# Designing a minibinder against a Pseudonocardia DUF2795 domain-containing protein

Target sequence: MGSRFHDSTADAIPGAVRRLTLEFPAMPRPEVVQVVRASRSDLAGVPTGAVPELLERLARERLLMRAE

Starting binder sequence: DDEIKIHKQKDGDKYKATIQDGDNVYIMIFNKKKNKARGWALTEDSIIYIEIKEKKGNIEITIKTHDGKIDEKIAEKFLKLIFKFMKEALEEQ

Computed backbone of the complex, before any changes:
Amino acid sequence: MGSRFHDSTADAIPGAVRRLTLEFPAMPRPEVVQVVRASRSDLAGVPTGAVPELLERLARERLLMRAE
Amino acid sequence: DDEIKIHKQKDGDKYKATIQDGDNVYIMIFNKKKNKARGWALTEDSIIYIEIKEKKGNIEITIKTHDGKIDEKIAEKFLKLIFKFMKEALEEQ
Repeated sequence: MGSRFHDSTADAIPGAVRRLTLEFPAMPRPEVVQVVRASRSDLAGVPTGAVPELLERLARERLLMRAE
Repeated sequence: DDEIKIHKQKDGDKYKATIQDGDNVYIMIFNKKKNKARGWALTEDSIIYIEIKEKKGNIEITIKTHDGKIDEKIAEKFLKLIFKFMKEALEEQ
């Protein structure tokens, strides 16, 4: 297994998807993935260290809005 | 923290801007074809959502937060940022 450069941004997407899928069990997983990916795109330019927290908060807000 | 960082993107009819101002992040998306803007202000404690749309010559503004309280200074600043962003996006022909 070759070494890969660890990027906190890459870790942020799978982690956010995993946690938000548990938090929104009625939401199809593909829809959660879509919201997280779109939210990551909207955080382009934000320092990578800040992305994990902001991504999950933004994606959670957007999922809540969809559930309304 | 004296530096404000702005990141802009364009995806077809959608113009996007992300502004970092201190501990606050402002995300704005303007759909030029639909004449509709949506924004999220991420503060330490909350997210303020603003939606601006025009229909039949009327402007409708929606402001929401989950905690039921809106910091009026942040909301006013964010609304001004969204209008400035929309104006700039419309001027790009």

The site spans the target's D42 and L43, the loop from A44 to P47, a helical face from L54 to M65, and E68 beyond it. The 93-residue binder meets it with β-strands and their connecting loops.

Nothing here is measured: all structures and binding outcomes are model predictions. Each trial alters the template, the best design so far. Target residues are marked as such; all others belong to the binder.

## The strands facing the target's helix and loop

### Trial 1

Problem: I47, on strand 5, rests against target R57 and E61. What does I47L do?

Solution: It underperforms in silico. Leucine keeps target E61 but loses R57, which L42 now touches. The strand may prefer a side chain branched at its β-carbon.

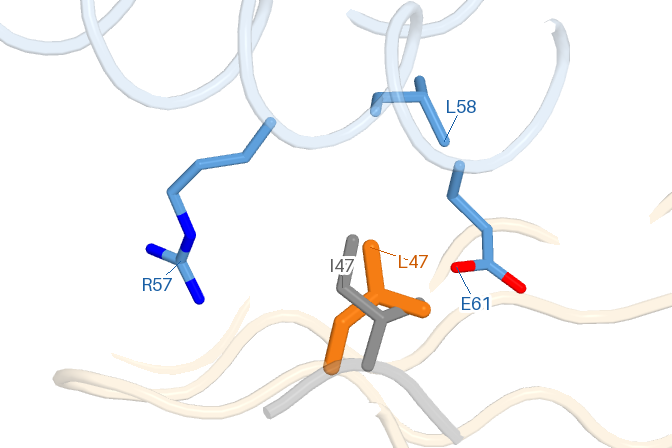
I47L beside target R57, L58 and E61, with the old side chain gray, the new one orange and target residues blue. These views use one predicted model apiece and draw its polar contacts as dashes; only those that persist from model to model count as bonds in the text.

### Trial 2

Problem: H7 lies against target A44 and G45, V25 grazes target V46 and L54, I29 grazes target D42 and R62, and I47 meets target R57 and E61. How do H7R, V25L, I29T and I47M fare together?

Solution: They underperform badly in silico. No reliable complex emerges, and the damage cannot be assigned to any one substitution.

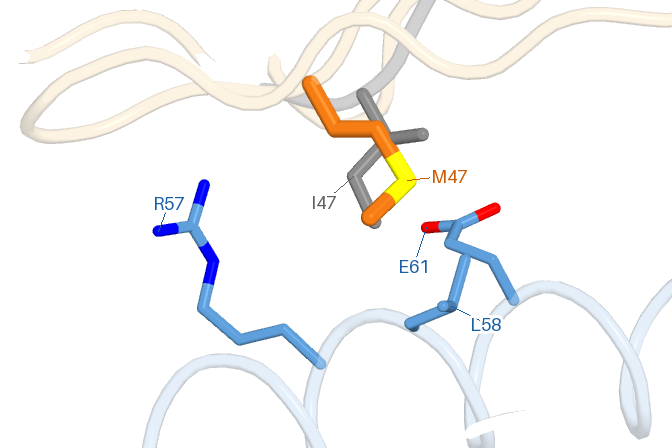
I47M near target R57, L58 and E61.

### Trial 3

Problem: T18, on strand 2, hydrogen-bonds to the backbone of target D42. What follows from T18K?

Solution: The variant underperforms by a wide margin in silico and cannot be placed reliably. Lysine could in principle pair with aspartate, but is probably too long to replace threonine's close backbone bond.

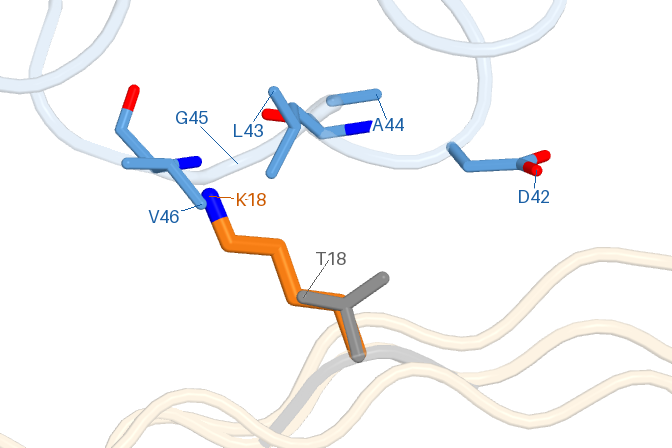
T18K, overlaid on the template's pose, near target residues D42 to V46.

### Trial 4

Problem: Q20, also on strand 2, hydrogen-bonds to the backbone of target G45 and leans on target V46. How does Q20H compare?

Solution: Histidine underperforms in silico. It loses both interactions and only brushes target P47, while I27 loses target L43. A rigid ring probably cannot reach where the flexible amide does.

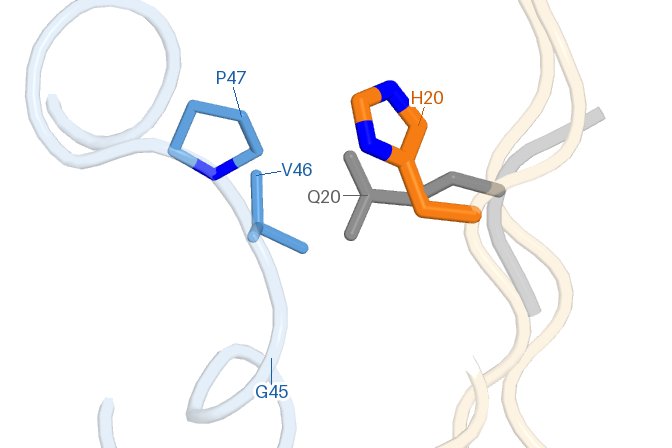
Q20H beside target G45, V46 and P47.

### Trial 5

Problem: H7, on strand 1, covers target A44 and G45. What does H7R do alone?

Solution: In silico it underperforms severely, leaving no dependable binding mode. These small, uncharged target residues may suit a compact ring better than a long cation. This substitution could suffice to explain trial 2.

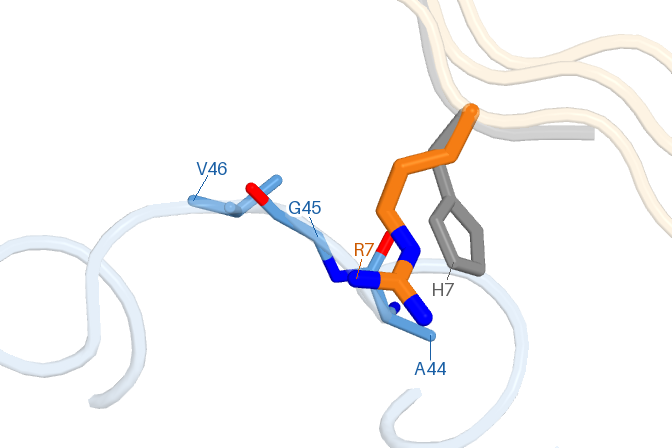
H7R, overlaid on the template's pose, near target A44, G45 and V46.

### Trial 6

Problem: H7 contacts target A44 and G45, and Q9 bonds to the backbone of target S41. W40 lies on target L58 and R62, while H66 bonds to target E61 and touches L64. What comes of H7I, Q9T, W40F and H66M?

Solution: The set underperforms heavily in silico, with no trustworthy complex. Lost hydrogen bonds may contribute, but the individual effects are inseparable here.

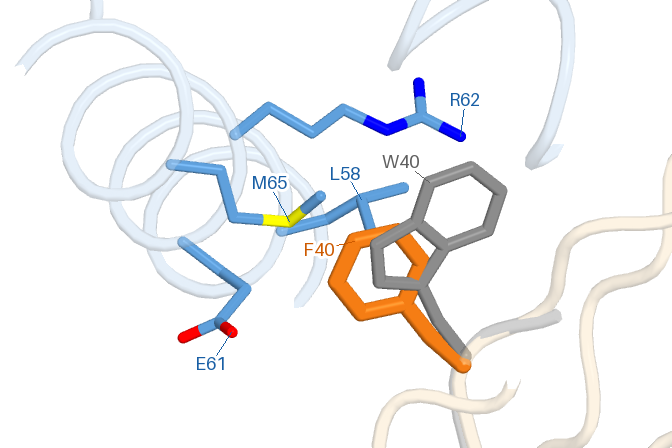
W40F, overlaid on the template's pose, near target L58, E61, R62 and M65.

### Trial 7

Problem: T18 bonds to the backbone of target D42. What is the effect of the nonpolar substitution T18L?

Solution: It underperforms in silico. Leucine nestles against target L43 and V46, but the hydrogen bond disappears and I27 loses target D42. The added hydrophobic contact apparently does not repay the missing hydroxyl.

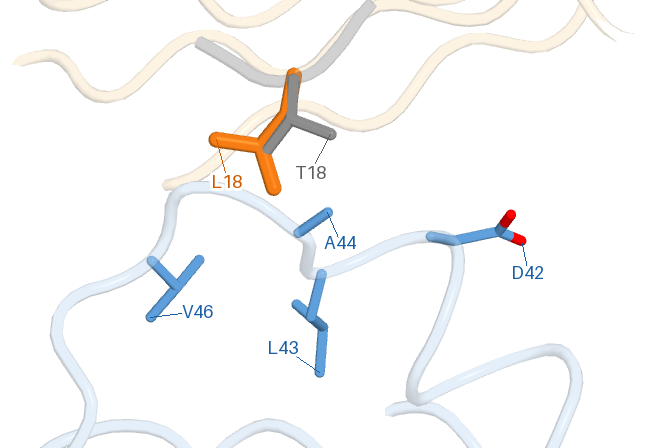
T18L among target D42, L43, A44 and V46.

## The binder's loops and neighboring strands

### Trial 8

Problem: K16 forms a salt bridge with target D42, L42 sits against target L54 and L58, and loop residues E44 and D45 skim target R57. What happens with K16E, L42I, E44D and D45N?

Solution: This combination underperforms sharply in silico and yields no credible pose. Putting glutamate opposite target D42 is a plausible cause, since like charges repel, but it is not tested alone.

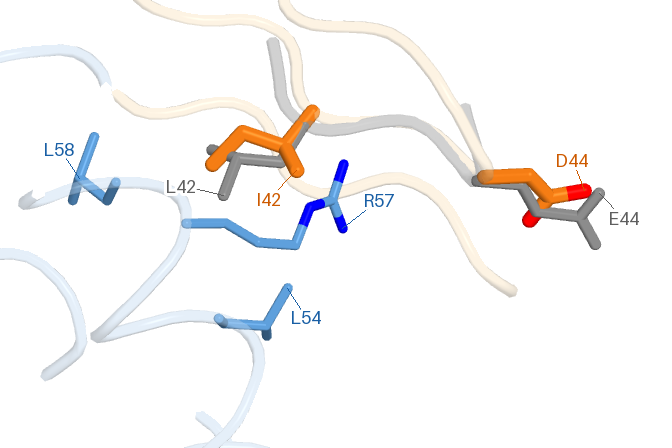
L42I and E44D, overlaid on the template's pose, near target L54, R57 and L58.

### Trial 9

Problem: Loop residue S46 hydrogen-bonds through its backbone to target R57. How does S46E fare?

Solution: Glutamate underperforms in silico. The backbone bond persists and no salt bridge forms. The contacts do not explain the decline, though the loop may prefer a small residue.

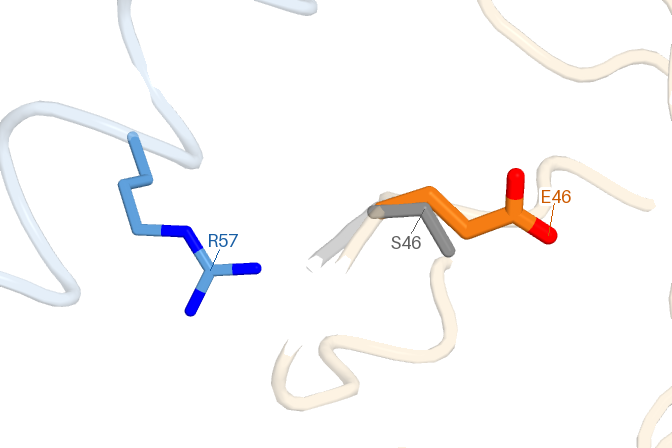
S46E beside target R57.

### Trial 10

Problem: H66, in a loop, hydrogen-bonds to target E61 and rests on target E61 and L64. What does H66M do alone?

Solution: It underperforms drastically in silico, and the binder's placement becomes uncertain. Methionine offers nonpolar surface but no hydrogen-bond donor for the carboxylate, which is the likely problem. This could also account for trial 6.

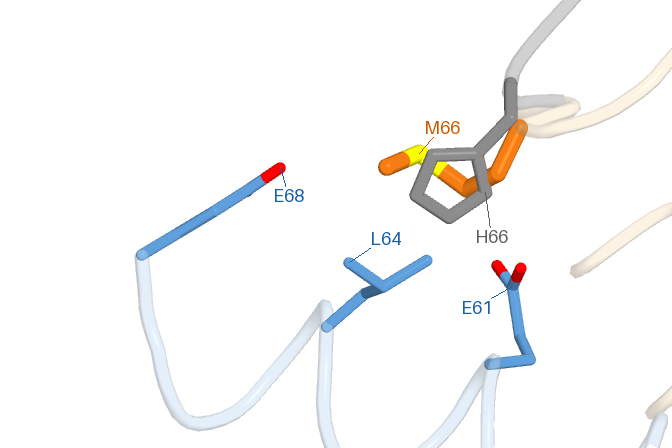
H66M near target E61, L64 and E68.

### Trial 11

Problem: Y49, on strand 5, presses against target M65. What results from Y49A?

Solution: The variant underperforms in silico. Alanine hardly reaches target E61 and M65, although D67 gains a salt bridge with target R57. Covering the methionine with a broad ring seems to be worth more.

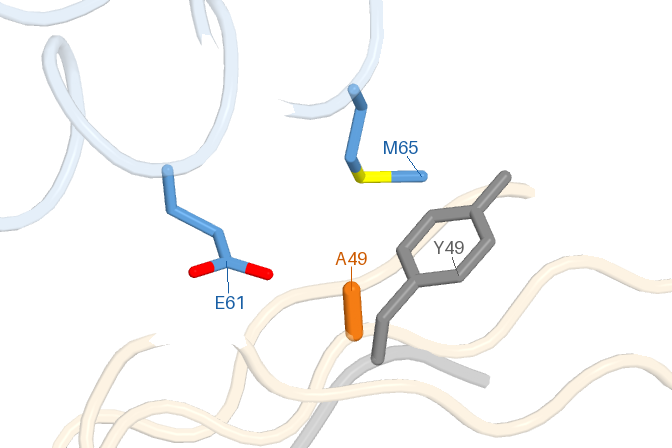
Y49A opposite target E61 and M65.

### Trial 12

Problem: V25 grazes target V46 and L54, L42 contacts target L54 and L58, S46 makes a backbone bond to target R57, and Y49 covers target M65. How do V25L, L42A, S46A and Y49L perform?

Solution: Together they underperform greatly in silico, giving no convincing complex. Reduced hydrophobic coverage of the helix is a possible reason, without singling out a position.

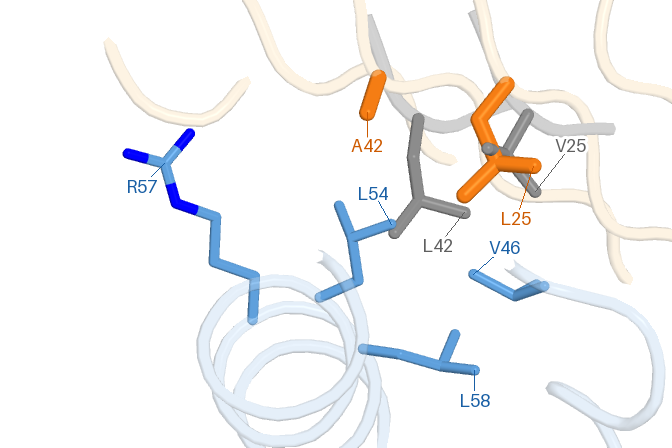
L42A and V25L near target V46, L54, R57 and L58.

## Around target D42 and L58

### Trial 13

Problem: Q9, on strand 1, hydrogen-bonds to the backbone of target S41. What does Q9R change?

Solution: It outperforms the template in silico and is carried forward. Arginine retains that bond, adds a salt bridge with target D42 and lies against target A44. Its length and charge probably let it serve both backbone and carboxylate.

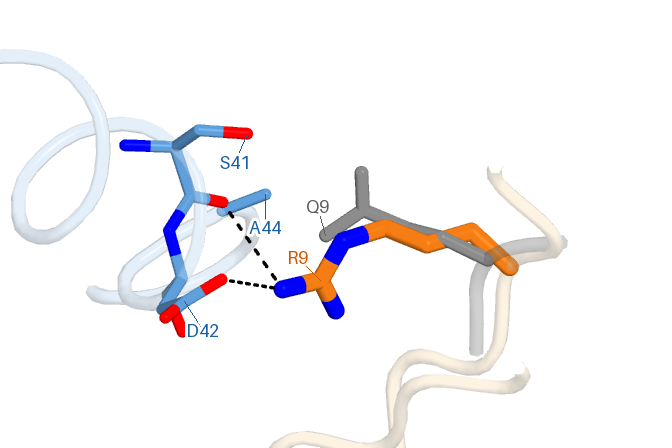
Q9R beside target S41, D42 and A44.

### Trial 14

Problem: L42, on strand 4, meets target L54 and L58. What is the effect of L42A alone?

Solution: Alanine underperforms markedly in silico, with no reliable pose. A methyl group probably leaves a gap against the target's leucines, which could be enough to explain trial 12.

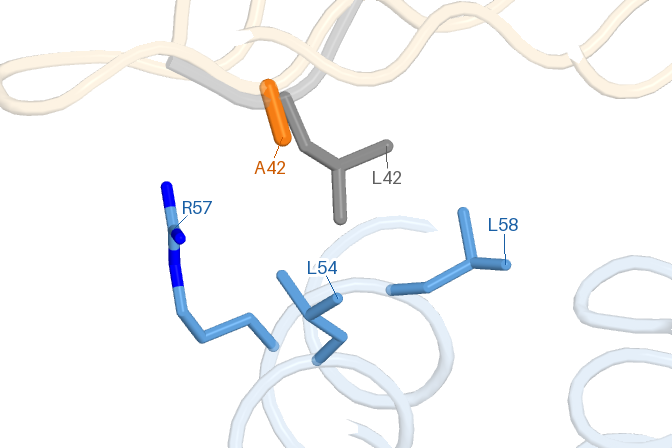
L42A, overlaid on the template's pose, near target L54, R57 and L58.

### Trial 15

Problem: D1 and T65 have no lasting target contact, E44 skims target R57, and R9 engages target S41, D42 and A44. What comes of D1S, R9Q, E44P and T65Q?

Solution: The variant roughly matches the template in silico, so the template stays. Q9 keeps only the bond to target S41, P44 still skims target R57, and S1 and Q65 remain unengaged. Either arginine's advantage is modest or the other substitutions offset its loss.

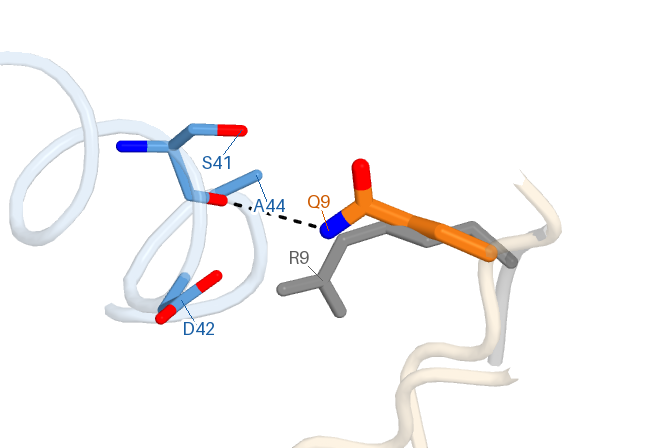
R9Q beside target S41, D42 and A44.

### Trial 16

Problem: I27 touches target D42, L43 and L58, and W40 lies on target L58 and R62. S46 makes a backbone bond to target R57, and I47 contacts target R57 and E61. How do I27V, W40I, S46A and I47T fare?

Solution: The set outperforms the template in silico and replaces it. V27 loses target L43, I40 adds target E61, and A46 preserves the backbone bond. T47 hydrogen-bonds to target R57 while still touching E61. L42 also gains target R57, and Y49 gains target E61. Smaller side chains may let the sheet settle more snugly on the helix, but no single substitution can take the credit.

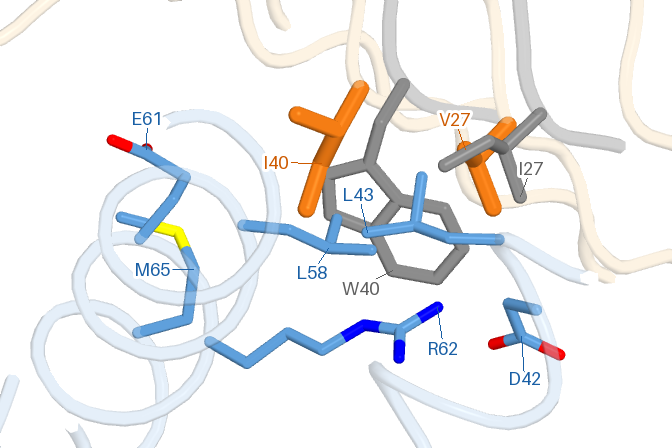
I27V and W40I near target D42, L43, L58, E61, R62 and M65.

### Trial 17

Problem: T18 still bonds to the backbone of target D42. What does T18I, which retains β-branching, do?

Solution: In silico it underperforms by a large margin. Isoleucine touches target L43 but loses the bond, and V27 loses target D42, although R9 gains a hydrogen bond to target S41. Together with T18K and T18L, this suggests that the hydroxyl matters more than branching.

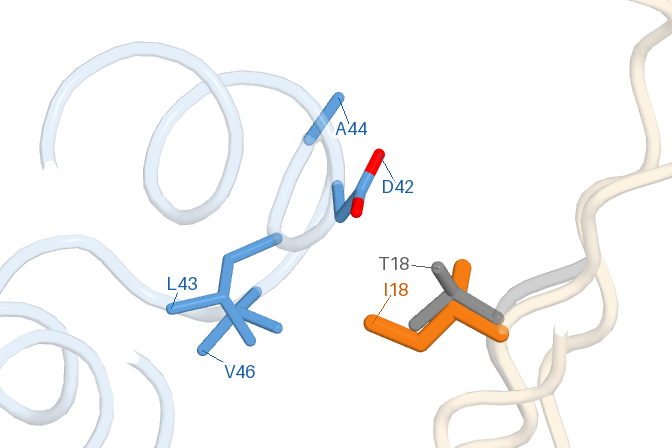
T18I among target D42, L43, A44 and V46.

## The resulting interface

The best design comes from trial 16 and carries Q9R, I27V, W40I, S46A and I47T. It far outperforms the starting binder in silico, with a confidently predicted interface.

Final binder sequence: DDEIKIHKRKDGDKYKATIQDGDNVYVMIFNKKKNKARGIALTEDATIYIEIKEKKGNIEITIKTHDGKIDEKIAEKFLKLIFKFMKEALEEQ

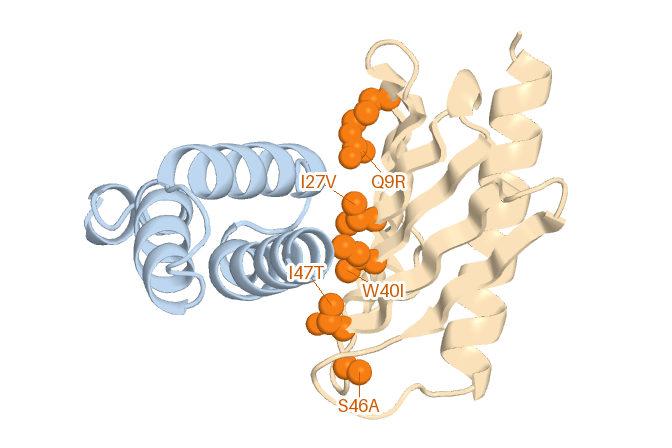
The final complex, with the target pale blue, the binder pale orange and side chains that differ from the start as orange spheres.

## What this target wants

Around target D42, the predictions favor the hydroxyl of T18 for the backbone, with positive charges at R9 and K16 for the carboxylate. The evidence for R9 is mixed, and K16 is never changed alone. Along the target's loop, they favor a compact H7 and the flexible amide of Q20.

On the helix, they favor hydrophobic coverage: L42 against target L54 and L58, and aromatic Y49 against target M65. V27, I40, A46 and T47 are supported as a group, with T47 and the backbones of T43 and A46 bonding to target R57. At the far end, H66 hydrogen-bonds to target E61 and E68, and K64 pairs with target E68.

The predictions argue against replacing the polar contacts of T18 or H66 with nonpolar side chains, or trimming L42 or Y49 to alanine. They also disfavor leucine at binder position 47, histidine at 20, and long charged residues at 7, 18 or 46, even where an opposite charge lies nearby.